The binding site on this phage minor tail protein posed a problem of mixed chemistry. Its strands and neighboring loops presented leucine, valine and tyrosine side chains interspersed with acidic residues, small hydroxyl groups and glycines. A binder had to cover the nonpolar patches without leaving the polar groups between them buried and unpaired.

Target sequence: MCWGRLGAGAGGWTPYTPTFTASGGGAALGNGLMDAEYTLNGDECHLRISFVAGSSTTFGTGGLRWGLPFTAAALPHASMFWAGSAMCSDTGLAYYPGMCRITGGVGYLVGISTTTAAGSTPTEWRPATPFTWATGDYASFGITYRIA

Starting design, a 64-residue minibinder: MSLYDFMMDFAKKFGEEEMKKNPMFAAILEAARTGSMSSQEMVRAMIRFDEENFEELARRKRKA

In silico complex, binder last:
């Protein structure tokens, strides 16, 4: 009797496997690992993703992207986004708190550094940002967004 | 590649023999070896391991 986005997931979380890509291509999860899940409240999606890079994970070029379970609703302006929290770790060396964001209408989220060195613009997470990603490095994201 | 191989590749980064002596790491590695851990459970275990052993990992990384 449950309709898709109505009530079916109340109190429960649905696991899914995010895709892992980069805006310039060449990223692949390889033997990296994902632990991700979402729950719906109507068209509101609450999402948690954790990612651990493996020895065969490749990061490609450009901004790193983690796939959403559902495409995000459009937003009226390109400077608007769905915003969330993130943290990543250069394992055994440092933690990097940050944000994540979803551009309206896209199917992925990106990480954003809050500790941009010498620059005035927050830096999107890339193969060498906020550190050079390698085996065992990890990220976690939390965000709420509206489904298209 | 098995979750055991994943864990062994991680251990090589931080000093394989010393990592195997860590009781928490050894327990995770044994669960991976026997196939009693899912990929999702491994993600959670790895992140918790880093949290609880951050100082030890940092020390080993500086020596590498």
């Amino acid at each position: 009797m449950c309709w898709g986005r109505l009530g079916a997931g109340a109190g429960g979380w649905t696991p899914y496997t995010p895709t892992f890509t980069a805006s310039g291509g060449g990223a692949a999860l390889g033997n990296g690992l994902m632990d991700a899940e979402y729950t719906l409240n109507g068209d509101e999606c609450h999402l948690r993703i954790s990612f651990v890079a493996g020895s065969s994970t490749t990061f490609g070029t450009g901004g790193l992207r983690w796939g959403l379970p559902f495409t995000a609703a459009a937003l009226p302006h390109a400077s608007m986004f769905w915003a969330g929290s993130a943290m990543c770790s250069d394992t055994g060396l440092a933690y990097y708190p940050g944000m994540c964001r979803i551009t309206g209408g896209v199917g992925y989220l990106v990480g954003i550094s809050t500790t941009t060195a010498a620059g005035s613009t927050p830096t999107e997470w890339r193969p060498a940002t906020p550190f050079t990603w390698a085996t065992g490095d990890y990220a976690s994201f939390g965000i709420t967004y509206r489904i298209a | 590649m098995s979750l055991y191989d994943f864990m062994m590749d991680f251990a090589k980064k931080f000093g394989e023999e010393e990592m195997k002596k860590n009781p928490m790491f050894a327990a995770i590695l044994e669960a991976a070896r026997t196939g009693s851990m899912s990929s999702q459970e491994m993600v959670r275990a790895m992140i918790r391991f880093d949290e609880e052993n951050f100082e030890e990992l940092a020390r080993r990384k500086r020596k590498a």

The binder met the target mainly through two helices. Helix 1 lay against target L33, V52 and the nearby loops, while helix 4 ran from target L33 and D35 across to Y138 and the segment from D90 to Y95. Each round tested one or two substitutions in the current lead, the best design up to that point. All structures and effects described here came from computation, and none was measured experimentally.

## Round 1: V43F

With V43F, predicted affinity was much lower. Binder V43, on helix 4, had nestled among target L33, M34, D35, S50 and V52, and the variant could not be placed reliably on the target. An aromatic ring was probably too bulky for so enclosed a position. The starting design remained the current lead.

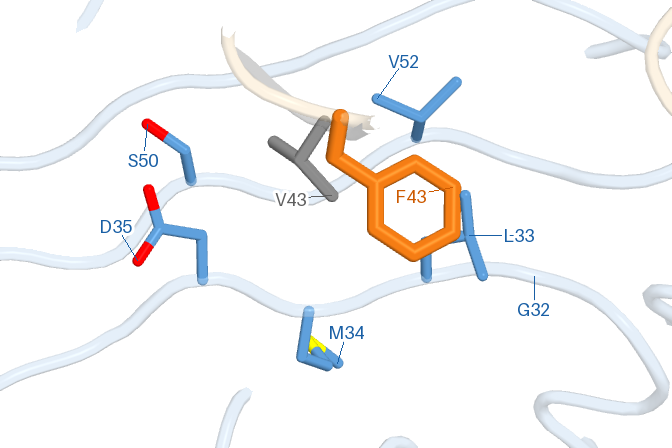
V43F, laid onto the earlier design's pose, is shown near target L33, D35 and V52, with the old side chain gray, the new one orange and target residues blue. The close-ups each come from a single predicted structure, whose polar contacts are dashed; the text goes by what most predictions agree on, which may be fewer bonds.

## Round 2: L3G and F10M

Combining L3G and F10M greatly weakened predicted binding. On helix 1, L3 had touched target L33, and F10 had rested against target T91 and G136. No dependable binding mode emerged for the variant. Glycine removes a side chain and loosens a helix, while methionine replaces a rigid ring with a flexible chain, so either could have been responsible. Both were discarded.

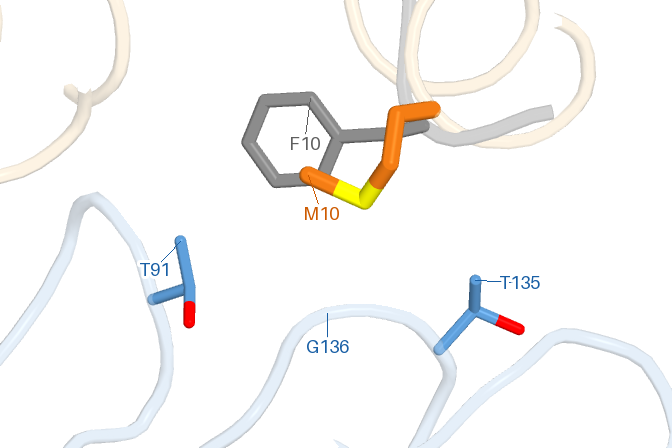
F10M is shown with target T91, T135 and G136.

## Round 3: L57H

L57H left predicted binding essentially unchanged. The leucine, late in helix 4, had leaned on target G92, whereas histidine made no lasting contact. The salt bridge from binder K13 to target D137 also disappeared, as did contacts from binder F54 to target L93 and A94. These interactions appeared dispensable here, but with no gain the current lead stayed.

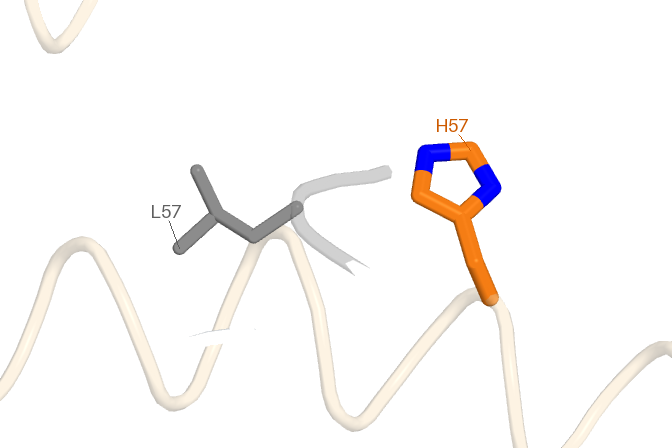
L57H is shown with the old binder laid onto the new pose and no target residue close enough to draw.

## Round 4: Q40R

Predicted affinity increased with Q40R. Glutamine at this helix 4 position had simply rested against target D35. Arginine formed salt bridges with target D35 and E37 and reached target P15. Pairing a long, positive side chain with these carboxylates apparently outweighed its proximity to the like charge of target R48. The variant became the current lead.

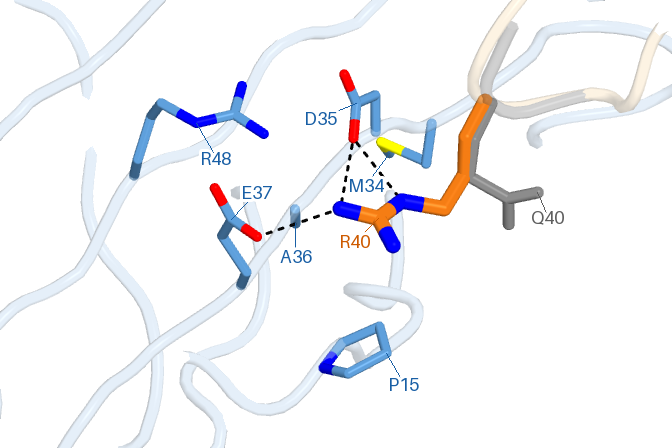
Q40R is shown with target P15, D35, E37 and R48.

## Round 5: E51Q and F54P

Together, E51Q and F54P were computed to be highly unfavorable. Binder E51 had only grazed target Y95, but binder F54 had covered the target stretch from G92 to Y95. The variant's position on the target was uncertain. Proline lacks the backbone NH that a helix needs, making it the likelier cause, although the two substitutions were not separated. Neither was kept.

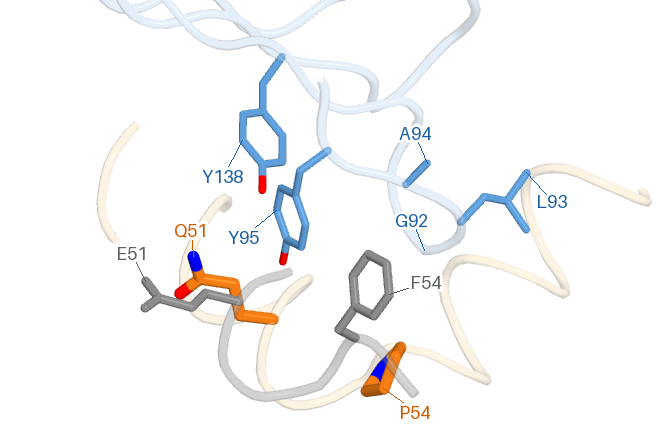
F54P and E51Q are shown with target G92, L93, Y95 and Y138.

## Round 6: V43A

V43A sharply reduced predicted binding. Alanine removed the branches that had reached into the target surface around L33, S50 and V52, and no convincing complex was obtained. With the surrounding binder residues as they were, the smaller side chain may have left too much space unfilled. The current lead retained valine.

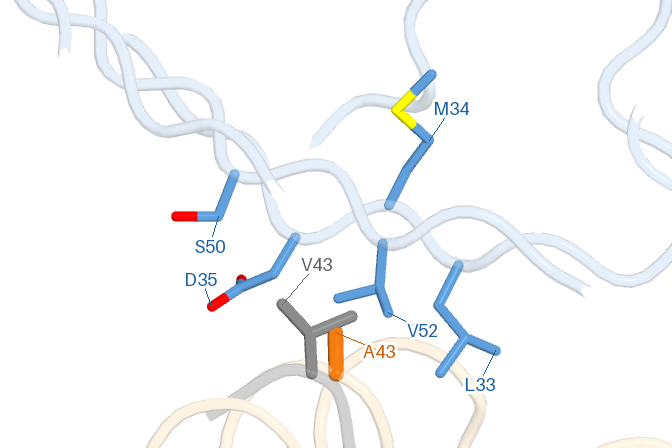
V43A is shown with target L33, M34, D35, S50 and V52.

## Round 7: D9K

Predicted affinity fell steeply with D9K. The aspartate on helix 1 had hydrogen-bonded to target S55, while the lysine variant had no well-defined placement. A short carboxylate readily accepts a hydrogen bond from serine, which a long, positively charged donor cannot do. Losing that pairing may explain the result, and D9 was kept.

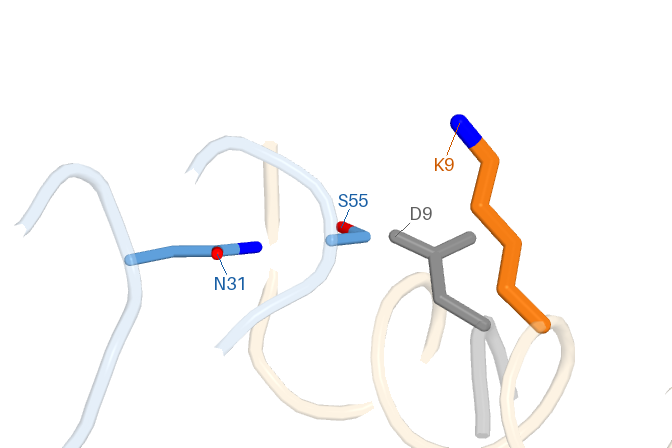
D9K is shown with target N31 and S55.

## Round 8: K13T

For K13T, predicted binding was weaker. Binder K13 had reached from helix 1 to hydrogen-bond with the backbone of target T135 and form a salt bridge with target D137. Threonine merely brushed T135, and binder F6 lost contact with target V52. Since the salt bridge had vanished without penalty in round 3, reaching the T135 backbone was plausibly the more important role. Lysine stayed.

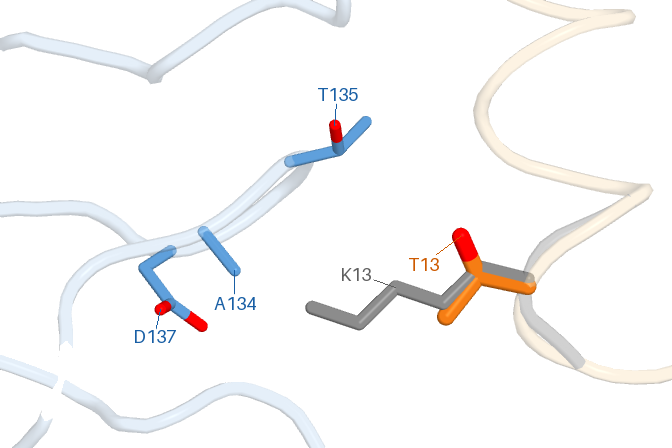
K13T is shown with target A134, T135 and D137.

## Round 9: F54H

F54H was computed to be favorable. Like phenylalanine, the histidine on helix 4 lay against target G92, L93 and Y95. It gave up target A94 but added a hydrogen bond to the backbone of target L93. A ring with polar nitrogens seemed to suit this mix of side chains and exposed backbone. F54H joined Q40R in the current lead.

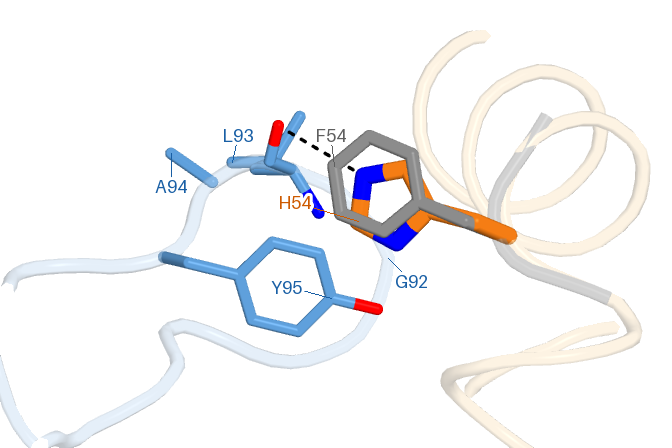
F54H is shown with target G92, L93, A94 and Y95.

## Round 10: S39N and D50M

Predicted affinity was far lower with S39N and D50M together. On helix 4, S39 had scarcely reached target L33, and asparagine added a hydrogen bond to the backbone of target M34. Binder D50 had hydrogen-bonded to target S89, Y138 and the G92 backbone; methionine exchanged those bonds for nonpolar contact with target V52, T91 and Y138.

Elsewhere, a few contacts formed, while binder F10, M42 and V43 lost touch with target T91, L33 and M34, respectively. The interface may have seated less well overall, but neither substitution could be blamed individually. The pair was dropped.

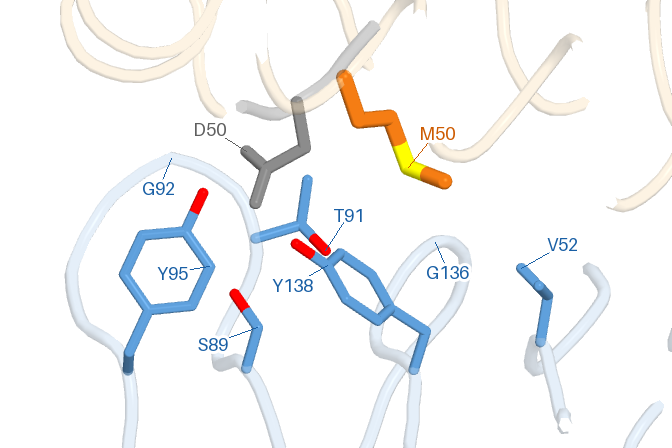
D50M is shown with target V52, S89, T91, G92 and Y138.

## Round 11: F6Y

The substitution F6Y made predicted binding much weaker. Binder F6 had projected from helix 1 into a patch formed by target N31, L33, V52 and G54. With tyrosine, the complex could not be modelled with confidence. The added hydroxyl probably lacked either room or a hydrogen-bonding partner, and the current lead kept phenylalanine.

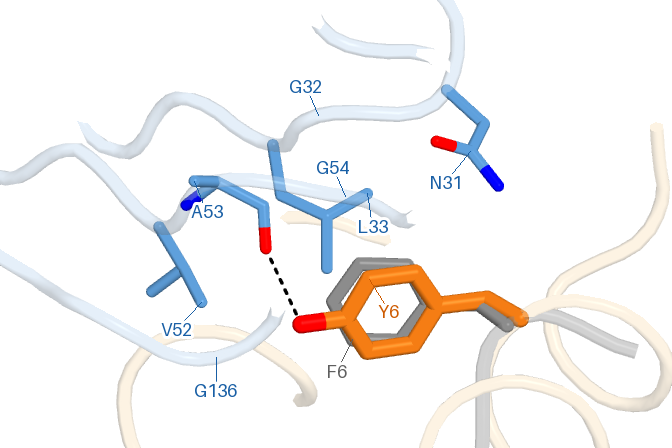
F6Y is shown with target N31, L33, V52 and G54.

## Round 12: L57V

Predicted affinity decreased with L57V. Valine kept leucine's contact with target G92 and added target T91, and binder A58 also met G92. On helix 1, however, F6 lost target V52, and F10 and F14 lost target T91. Given that histidine had been tolerated here without steady contact, the cost more likely came from these distant shifts or from valine's poor helix propensity. Leucine was retained.

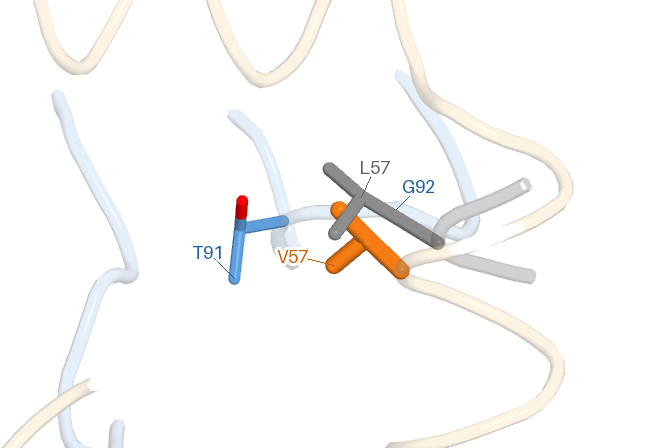
L57V is shown with target T91 and G92.

## Round 13: R44D

R44D was computed to be unfavorable. The arginine on helix 4 had formed a salt bridge with target D35, despite lying near target R48. Aspartate made no persistent contact, and binder L3, R40 and V43 lost their contacts with target L33, P15 and M34. As in round 4, this acidic patch appeared to prefer a positive partner. R44 remained.

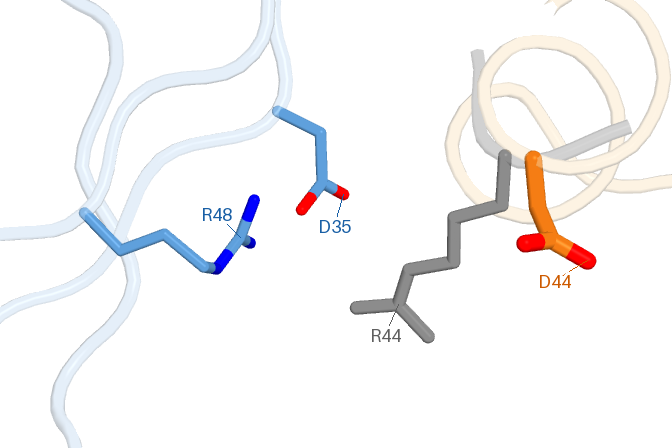
R44D is shown with target D35 and R48.

## Round 14: V43A and D50M

With V43A and D50M combined, predicted binding was improved. Binder A43 touched only target L33, while binder M50 replaced the aspartate's hydrogen bonds with packing against target V52, T91 and Y138. Binder M1, F6 and M46 gained contacts with target S56, T135 and L33, while L3, F10 and K13 lost some packing.

Both substitutions had appeared in variants with much lower predicted affinity, V43A alone and D50M alongside S39N. One interpretation is that they were complementary: methionine covered target V52, which valine had previously touched, and alanine let the helix settle around the larger residue. The credit belonged to the pair, which entered the current lead.

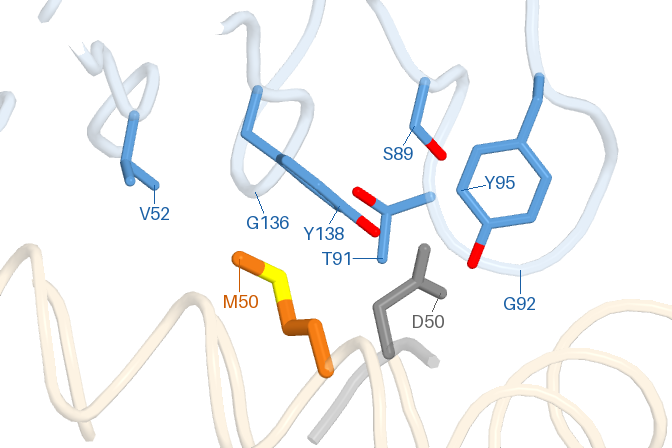
D50M is shown with target V52, T91, Y95 and Y138.

## Round 15: E51D

E51D made no appreciable difference to predicted affinity. By now, binder E51 lay against target Y95 and Y138 and hydrogen-bonded to both. The shorter aspartate kept only the bond to Y95. Binder H54 gained contact with target L93, while binder F14 and K61 lost target T91 and G92. These changes may have balanced out, and glutamate stayed.

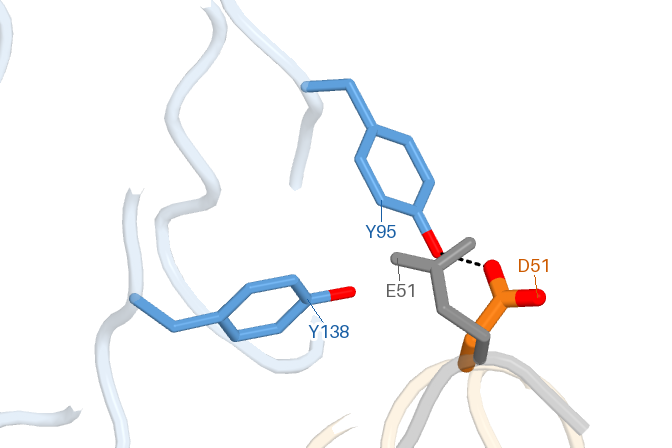
E51D is shown with target Y95 and Y138.

## Round 16: A58M

Predicted binding was about the same with A58M. Both side chains, near the end of helix 4, touched only target G92. Methionine's extra length found no further partner, suggesting that there was little surface here for it to bury. It was not carried forward.

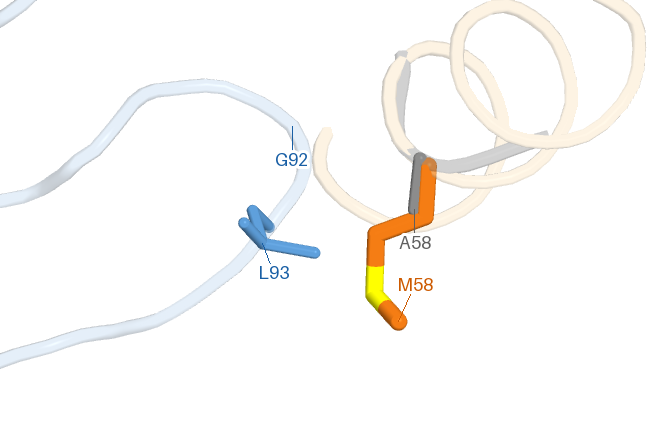
A58M is shown with target G92 and L93.

## Round 17: S39N

S39N gave higher predicted affinity. Binder S39 had only skimmed target G32, L33 and M34. Asparagine hydrogen-bonded to the backbone of G32 and M34 and lay against L33, while binder A43 gained contact with target D35. An amide can both donate and accept hydrogen bonds, a likely advantage beside exposed backbone.

S39N became part of the current lead. The design now contained both substitutions from round 10, this time with A43 in place of V43, supporting the idea that methionine at binder position 50 needed the smaller neighbor.

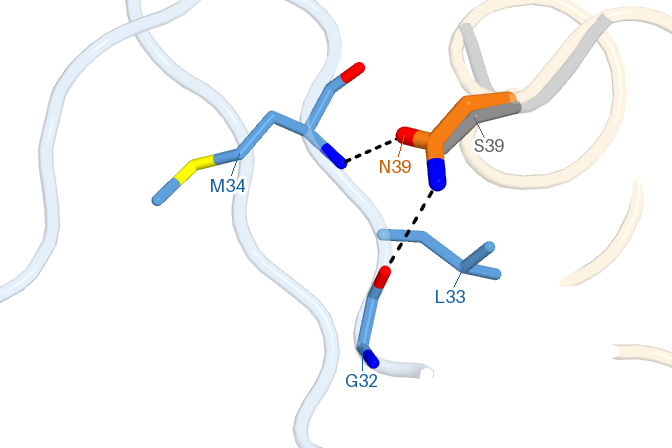
S39N is shown with target G32, L33 and M34.

## Round 18: F6I

With F6I, predicted affinity dropped markedly. Binder F6 had spanned target N31, L33, V52, A53, G54 and T135, but isoleucine reached only N31. Binder S2 and N39 also lost hydrogen bonds to target N31 and G32, and a new bond from binder R40 to the target A36 backbone did not compensate. Taken with F6Y, this suggested a need for a flat, wholly nonpolar ring. Phenylalanine was kept.

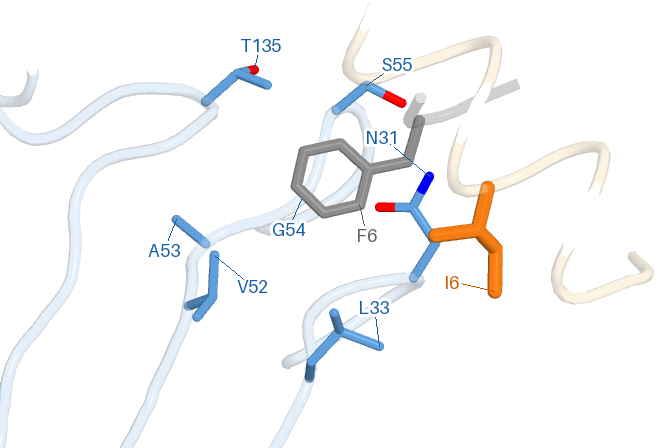
F6I is shown with target N31, L33, V52, G54 and T135.

## The final design

The best design overall came from round 17 and carried S39N, Q40R, V43A, D50M and F54H. Its predicted binding was much stronger than that of the starting design, and its interface was modelled with confidence.

Final sequence: MSLYDFMMDFAKKFGEEEMKKNPMFAAILEAARTGSMSNREMARAMIRFMEENHEELARRKRKA

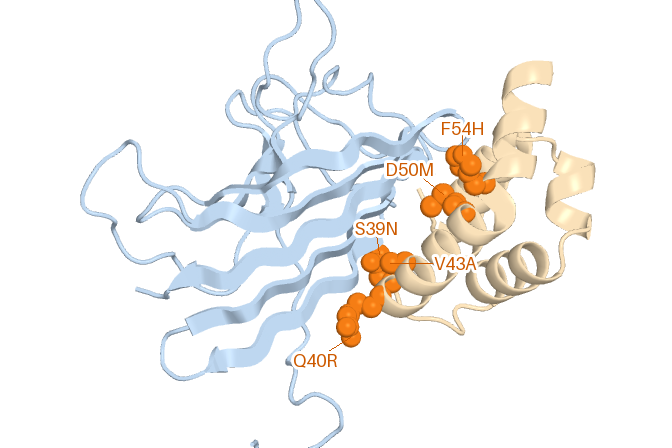
The whole final complex is shown with the target pale blue, the binder pale orange and the side chains that differ from the start as orange spheres.

## What this target wants from a binder

The predictions favored a nonpolar center over target L33, V52 and Y138. Phenylalanine at binder position 6 anchored it, with M42, M46 and I47 alongside. Binder positions 43 and 50 were best chosen together: valine with aspartate was workable, alanine with methionine was preferred, and both mixed pairings fared poorly in the backgrounds tested.

Around that center, the predictions favored matched polar groups. Arginines at binder positions 40 and 44 paired with the acidic patch at target D35 and E37. Binder N39 and K13 reached exposed target backbone, and binder D9 bonded to target S55. A polar ring suited binder position 54, where histidine ended up hydrogen-bonded to target Y95. Binder positions 51, 57 and 58 tolerated some change but offered no predicted gain.

The predictions argued against tyrosine or isoleucine at binder position 6, a bulky ring at 43, charge reversal at 9 or 44, a short side chain at 13, and valine at 57. Glycine and proline within the contacting helices were also suspect, although each was tested only alongside another substitution.